The binder, an antibody Fv, covers a mostly helical patch and the neighbouring loops of an HTH iclR-type domain-containing protein from Bacillales. Every structure and outcome here is computed: a prediction, not an assay, settles each comparison.

Target: MNNNSISKAFAVLRAFIDEQPQWGVNELARYLQIPPSTLHRILTVLRDENILSVDEQTKRYKIGTELIRLSTKNIKNNREG

Starting design: VH: QVQLQQSGPELVRPGVSVKISCKGSGYTFTRYQDHWVKQSHAKSLEWIGVFQDVLGRANYNQKFKGRATMTVDKSSSTAYMELARLTSEDSAIYYCAREVFTGSDYDQNFYWGQGTSVTVSS VL: DIVLTQSPASLAVSLGQRATISCRASESLEFFGLSNVNWFQQKPGQPPKLLISAASHRQSGVPARFIGSGSGTDFSLNIHPVEEDDTAMYFCQQYYQTLYTFGGGTKLEIK

Numbering is sequential along each chain, with no antibody scheme. Binder residues are marked HC (heavy chain) or LC (light chain), and unmarked residues are the target's. At the start, CDR-H3 hydrogen-bonds to Val25, Asn26 and Glu27 and forms a salt bridge with Arg30. CDR-H1 reaches Glu19, CDR-H2 lies against Tyr31 and Leu32, and CDR-L1 covers Val25, Asn26, Pro36 and His40. Each mutant is built on the working design, meaning the best so far, and compared with it.

## Mutant 1

In HC Val50→Asp/LC Tyr100→Phe, the original valine grazes Gln33 and the tyrosine rests on Arg30. With these changes, predicted association seems to hold, and neither is kept. The aspartate finds no steady partner, while the phenylalanine still meets Arg30, suggesting that the hydroxyl is dispensable.

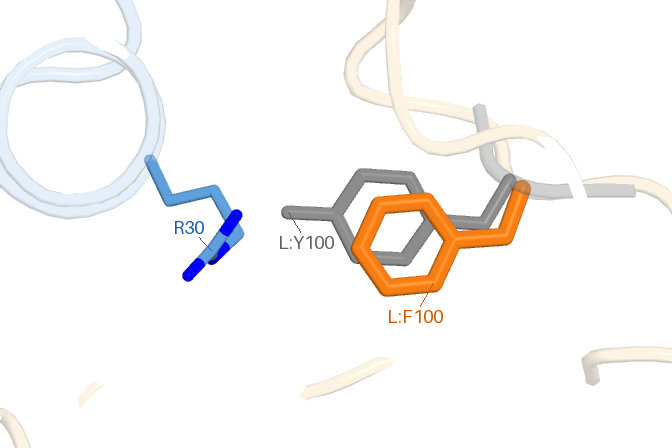
LC Tyr100→Phe beside Arg30, with the old binder laid onto the new pose, the old side chain gray, the new one orange and the target blue. Throughout, dashed lines are the polar contacts of just the one model drawn; the text counts only contacts that most of the models share.

## Mutant 2

HC Arg57→Lys/HC Ser104→Leu replaces an arginine bonded to the Leu32 backbone and a serine whose own backbone bonds to Glu27. Carrying both, the binder is about unchanged in predicted binding, so the working design stays. The lysine loses the Leu32 hydrogen bond. The leucine keeps the Glu27 bond and leans on Arg60, which may compensate.

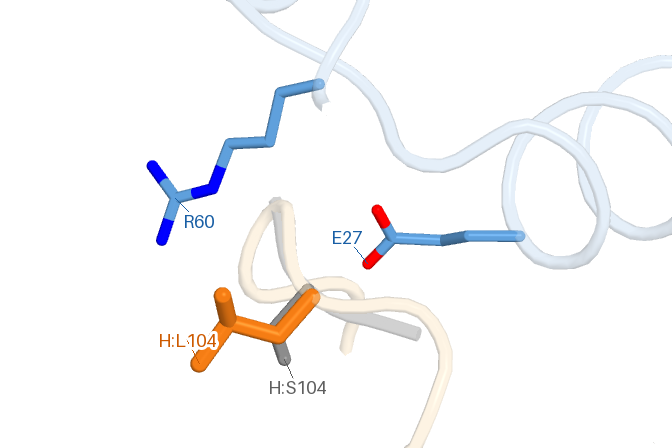
HC Ser104→Leu with Glu27 and Arg60.

## Mutant 3

HC Gln33→Glu/HC Ser104→Thr alters that same serine and a glutamine that only brushes the target's Arg30 and Gln33. The pair seems to hurt predicted binding badly and is dropped. No reliable pose emerges, so contacts cannot tell us whether the added charge or the branched threonine is responsible.

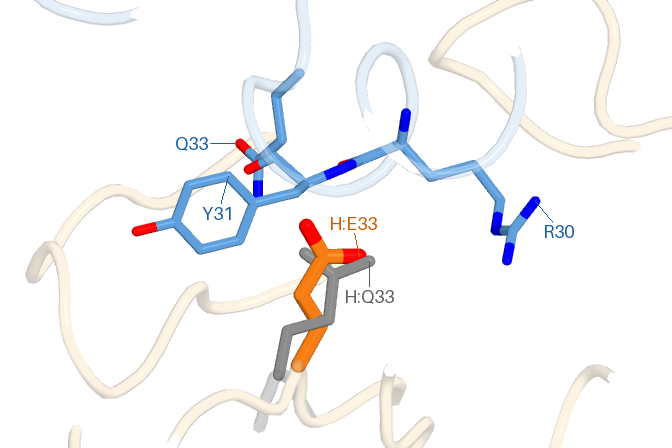
HC Gln33→Glu laid onto the earlier design's pose, with the target's Arg30, Tyr31 and Gln33.

## Mutant 4

In HC Asp105→Tyr/LC Phe31→Trp, the aspartate starts out hydrogen-bonded to the backbone of Val25, Asn26 and Glu27, and the phenylalanine lies against Val25, Asn26, Pro36 and His40. Predicted binding is greatly diminished, and the mutant is discarded. It cannot be placed with confidence. A small carboxylate suits a cluster of backbone amides in a way tyrosine probably cannot copy, though the bulkier tryptophan may also interfere.

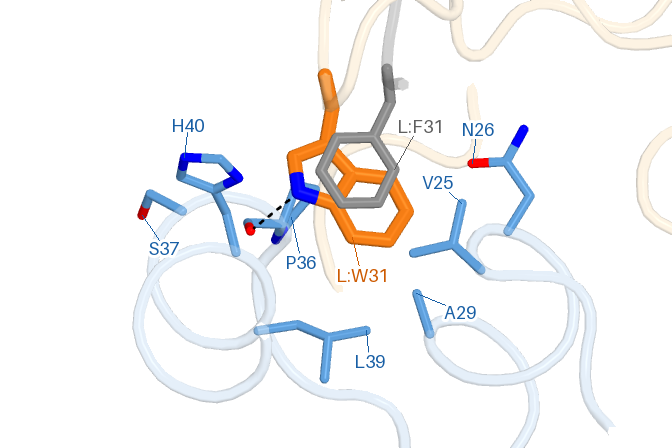
LC Phe31→Trp among Val25, Asn26, Pro36 and His40.

## Mutant 5

HC Gln52→Tyr/HC Gln108→Glu changes one glutamine resting on Tyr31 and another just within reach of Arg30. Versus the working design, this is predicted to be about an equally good binder, and it is not adopted. The tyrosine bonds to Gln33 and the glutamate forms a salt bridge with Arg30. Losses elsewhere, including the bond from HC Arg57 to Leu32, may cancel those gains.

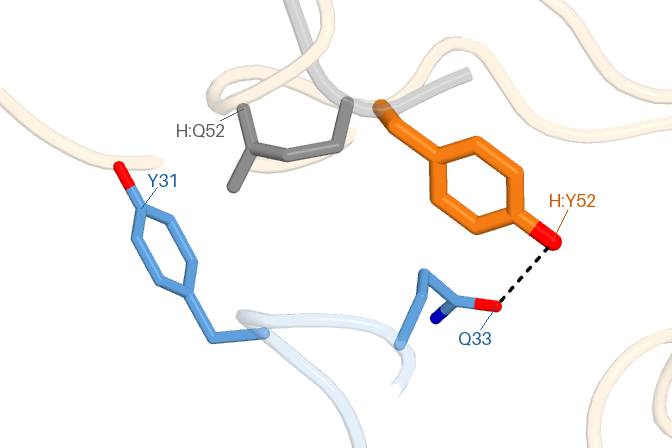
HC Gln52→Tyr with Tyr31 and Gln33.

## Mutant 6

Before HC Asn59→Arg/LC Phe32→Trp, the asparagine skims Gln33 and the phenylalanine contacts Val25, His40 and Tyr61. With the pair in place, modelled association seems to hold, and the working design stands. Both new residues keep the old partners, so the extra size apparently buys little.

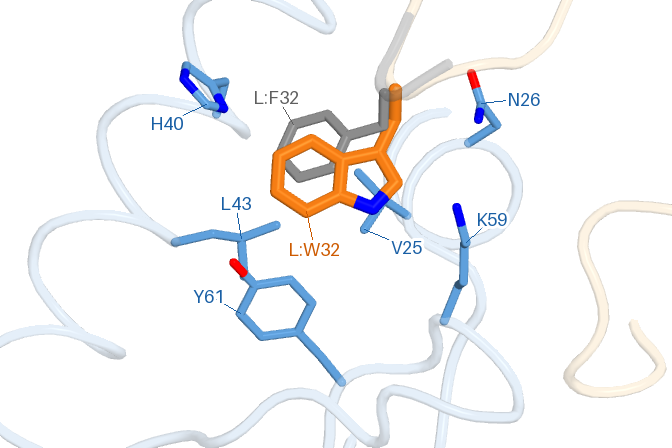
LC Phe32→Trp near Val25, His40 and Tyr61.

## Mutant 7

HC Gln52→Asn/LC Thr98→Val shortens the glutamine on Tyr31 and makes the threonine on Gln33 nonpolar. Carrying these, the binder is improved in predicted binding and becomes the working design. The asparagine stays against Tyr31 and adds a hydrogen bond to its backbone, while the valine still meets Gln33. HC Arg57 and HC Asn59 also gain bonds to Gln33. The shorter amide may seat CDR-H2 better, although neither change is tested alone.

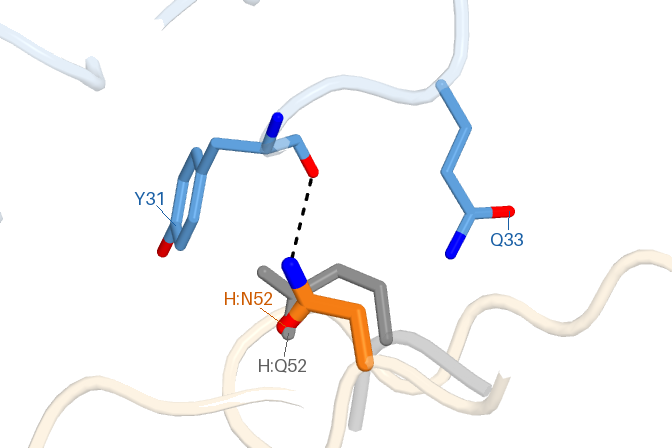
HC Gln52→Asn with Tyr31 and Gln33.

## Mutant 8

In HC Phe101→Trp/LC Tyr95→Glu, the outgoing phenylalanine sits against Trp23, Glu27 and Tyr31, and the tyrosine against Arg30. This combination seems to hurt computed binding and is set aside. The tryptophan extends to Arg30 and the glutamate forms a salt bridge with it, but HC Arg31, HC Gln33 and HC Asp105 each lose hydrogen bonding. The new contacts probably fail to repay that disturbance.

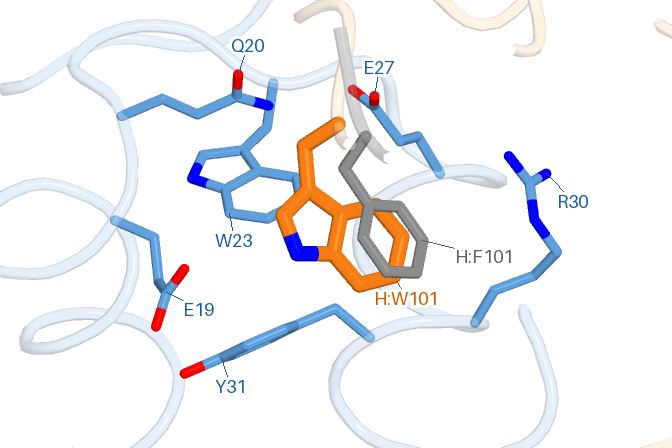
HC Phe101→Trp among Trp23, Glu27, Arg30 and Tyr31.

## Mutant 9

HC Thr102→Ile/LC Tyr95→Ser replaces a threonine whose backbone bonds to Glu27, along with the tyrosine on Arg30. Predicted binding is sharply diminished, so neither change stays. There is no trustworthy pose to inspect. The threonine may help shape CDR-H3, or the serine may leave Arg30 poorly covered.

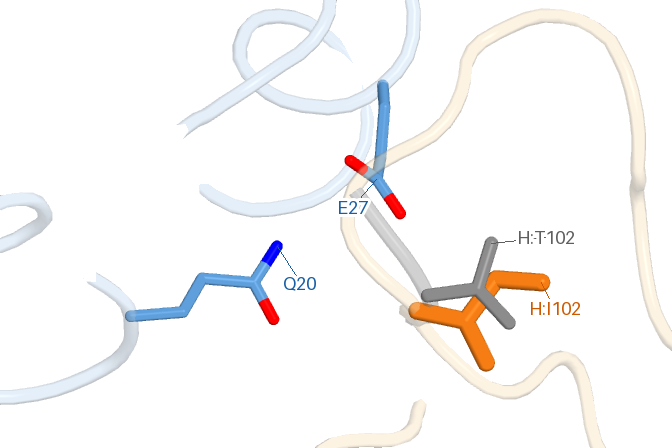
HC Thr102→Ile near Gln20 and Glu27.

## Mutant 10

HC Thr102→Tyr/LC Tyr95→Glu revisits those partners of Glu27 and Arg30. Versus the working design, this is expected to be a far weaker binder, and it is rejected. Its placement is uncertain. The same glutamate accompanies a smaller loss in mutant 8, which casts suspicion on replacing HC Thr102 without isolating it.

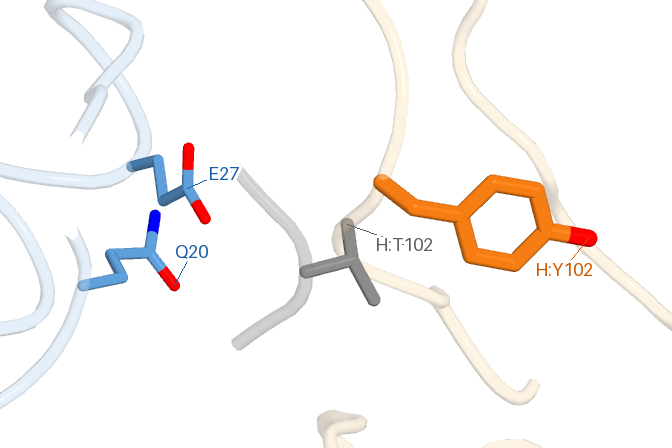
HC Thr102→Tyr near Gln20 and Glu27.

## Mutant 11

HC Leu55→Gly/LC Phe31→Leu removes the side chain covering Tyr31 and Leu32, and the ring beside Pro36 and His40. With these changes, predicted association seems to deteriorate, and they are dropped. No dependable pose results, but both reduce nonpolar surface, so poorer packing is a plausible cause.

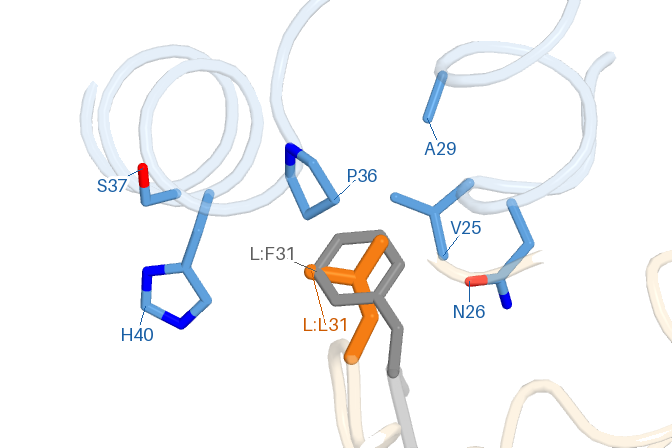
LC Phe31→Leu among Val25, Asn26, Pro36 and His40.

## Mutant 12

HC Phe101→Ile/LC Phe31→Tyr exchanges the ring on Trp23, Glu27 and Tyr31 for a branched chain, and adds a hydroxyl to the ring beside Pro36. Carrying both, the binder is severely impaired in predicted binding and is not kept. Without a credible pose, I can only infer that at least one site prefers the shape of phenylalanine.

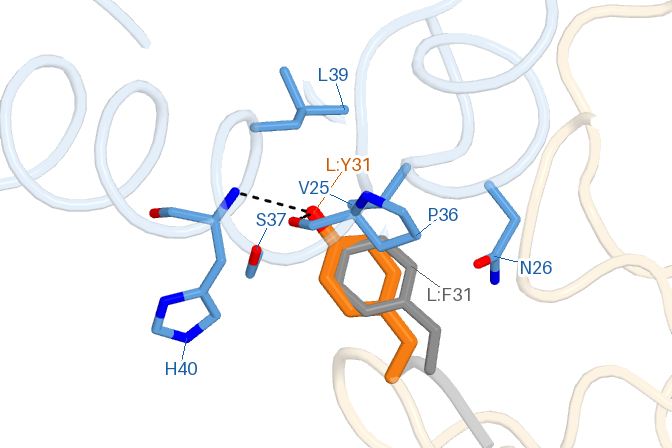
LC Phe31→Tyr among Val25, Asn26, Pro36 and His40.

## Mutant 13

In LC Leu34→Tyr/LC Tyr100→Arg, the old leucine touches Asn26, and the old tyrosine by now only grazes Arg30. The pair seems to help predicted binding, and both changes enter the working design. The new tyrosine stays on Asn26, while the arginine puts a like charge near Arg30, normally a liability. HC Ser104 and HC Asp105 gain backbone bonds to Arg30, although bonds to Val25 and Asn26 are lost. Local contacts do not explain the gain, which may come from a rearrangement around Arg30.

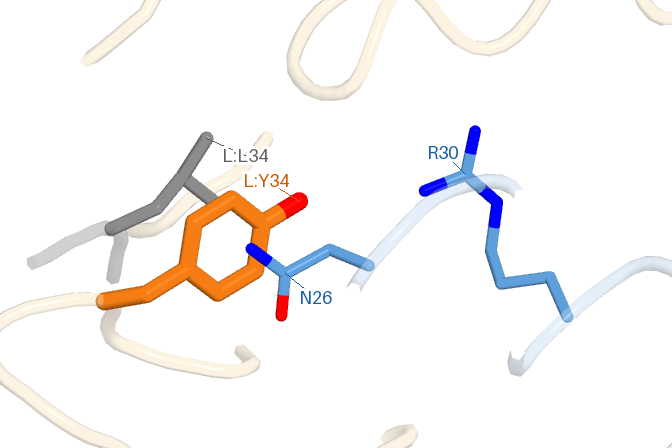
LC Leu34→Tyr with Asn26 and Arg30.

## Mutant 14

HC Arg31→Ser/HC Phe51→Ser replaces an arginine that bonds to Gln20 and the Glu19 backbone while lying against Trp23 and Tyr31, plus a phenylalanine that hardly reaches Gln33. Modelled binding is greatly diminished, and the mutant is discarded. The serines bond to Glu19 and Gln33 respectively, but the arginine's packing disappears and HC Leu55 leaves Tyr31 and Leu32. Losing the arginine's reach may matter, as may losing the ring's support for CDR-H2.

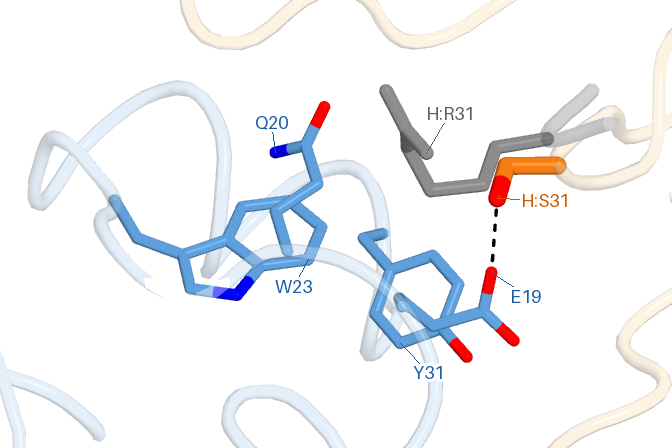
HC Arg31→Ser with Glu19, Gln20, Trp23 and Tyr31.

## Mutant 15

HC Arg31→Tyr/HC Val50→Thr changes the same arginine and a valine that now rests on Gln33. Versus the working design, this variant is predicted to be the weaker binder and is left behind. The tyrosine contacts Gln20, Trp23 and Tyr31 without the arginine's hydrogen bonds, the threonine scarcely meets Gln33, and the CDR-H3 backbone bonds to Arg30 vanish. Packing alone may be an incomplete substitute for the arginine.

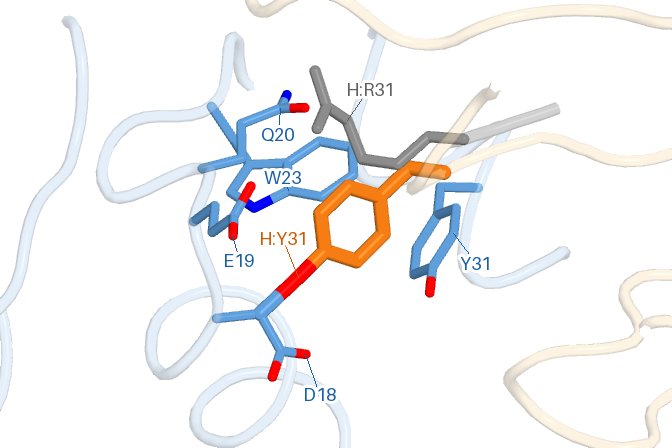
HC Arg31→Tyr with Glu19, Gln20, Trp23 and Tyr31.

## Mutant 16

HC Leu55→Ser/LC Tyr34→Arg swaps out the leucine on Tyr31 and Leu32 and the tyrosine on Asn26. With this pair, computed association seems to deteriorate steeply, and neither is retained. The arginine still reaches Asn26, but the serine has no lasting contact and CDR-H3 again loses its backbone bonds to Arg30. As in mutant 11, uncovering Tyr31 and Leu32 is a likely contributor.

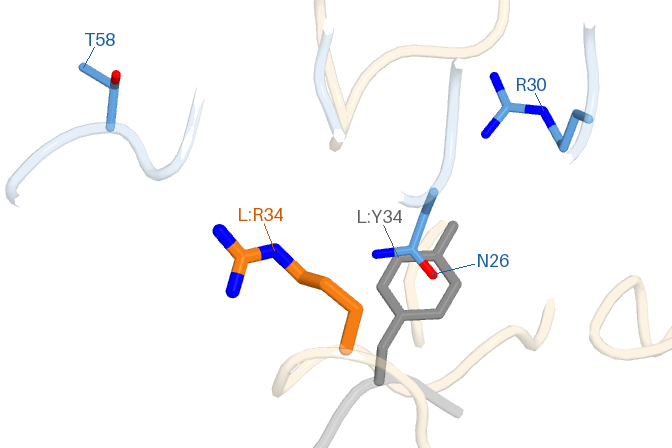
LC Tyr34→Arg with Asn26, Arg30 and Thr58.

## Mutant 17

In HC Val54→Asn/HC Leu55→Ile, the original valine brushes Glu19 and Tyr31, and the leucine covers Tyr31 and Leu32. Carrying both, the binder is improved in predicted binding and becomes the working design. The asparagine hydrogen-bonds to Tyr31 while the isoleucine keeps the leucine's partners. The gain plausibly comes from adding a polar bond without giving up nonpolar cover.

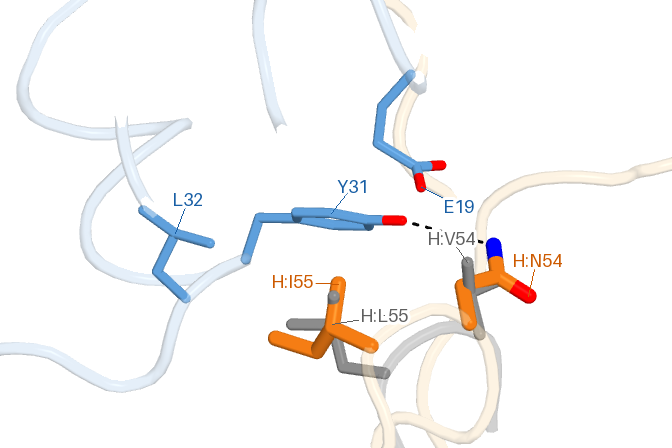
HC Val54→Asn/HC Leu55→Ile with Glu19, Tyr31 and Leu32.

## What the predictions favor

The best design overall is mutant 17, which carries HC Gln52→Asn/HC Val54→Asn/HC Leu55→Ile/LC Leu34→Tyr/LC Thr98→Val/LC Tyr100→Arg. Its predicted binding is far better than the starting design's, with moderate confidence in the modelled interface.

Final design: VH: QVQLQQSGPELVRPGVSVKISCKGSGYTFTRYQDHWVKQSHAKSLEWIGVFNDNIGRANYNQKFKGRATMTVDKSSSTAYMELARLTSEDSAIYYCAREVFTGSDYDQNFYWGQGTSVTVSS VL: DIVLTQSPASLAVSLGQRATISCRASESLEFFGYSNVNWFQQKPGQPPKLLISAASHRQSGVPARFIGSGSGTDFSLNIHPVEEDDTAMYFCQQYYQVLRTFGGGTKLEIK

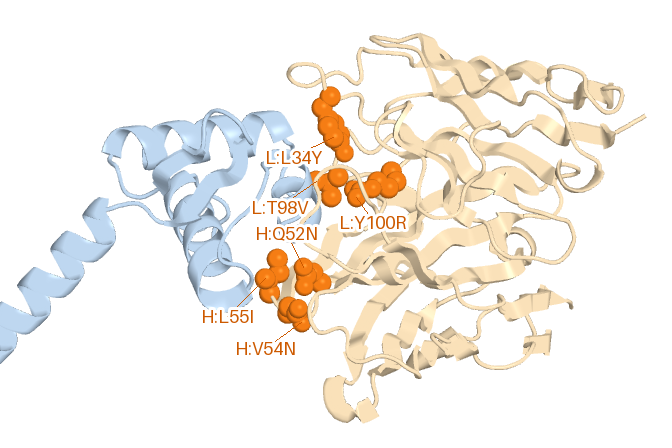
The whole final complex, with the target pale blue, the binder pale orange and side chains that differ from the start as orange spheres.

At the centre, the predictions favor keeping CDR-H3 as it is: HC Asp105 against the Asn26 and Glu27 backbone, HC Glu99 paired with Arg30, HC Phe101 on Tyr31, and the main chain from HC Thr102 to HC Ser104 bonded to Glu27. On the flanks, they favor the long, hydrogen-bonding HC Arg31 at Glu19 and Gln20, and the plain ring of LC Phe31 at Pro36 and His40.

Along Tyr31, Leu32 and Gln33, they favor short amides at HC 52 and HC 54 beside a leucine or isoleucine at HC 55, with valine at LC 98. LC Tyr34 and LC Arg100 are supported only as a pair.

The predictions argue against shrinking HC 55, replacing either HC Phe101 or LC Phe31, or disturbing HC Arg31, HC Thr102, HC Asp105 or LC Tyr95, though each warning rests on paired changes. Neither mutant that adds a salt bridge to Arg30 improves predicted binding, so a new contact is best judged by whether the surrounding hydrogen bonds and packing survive it.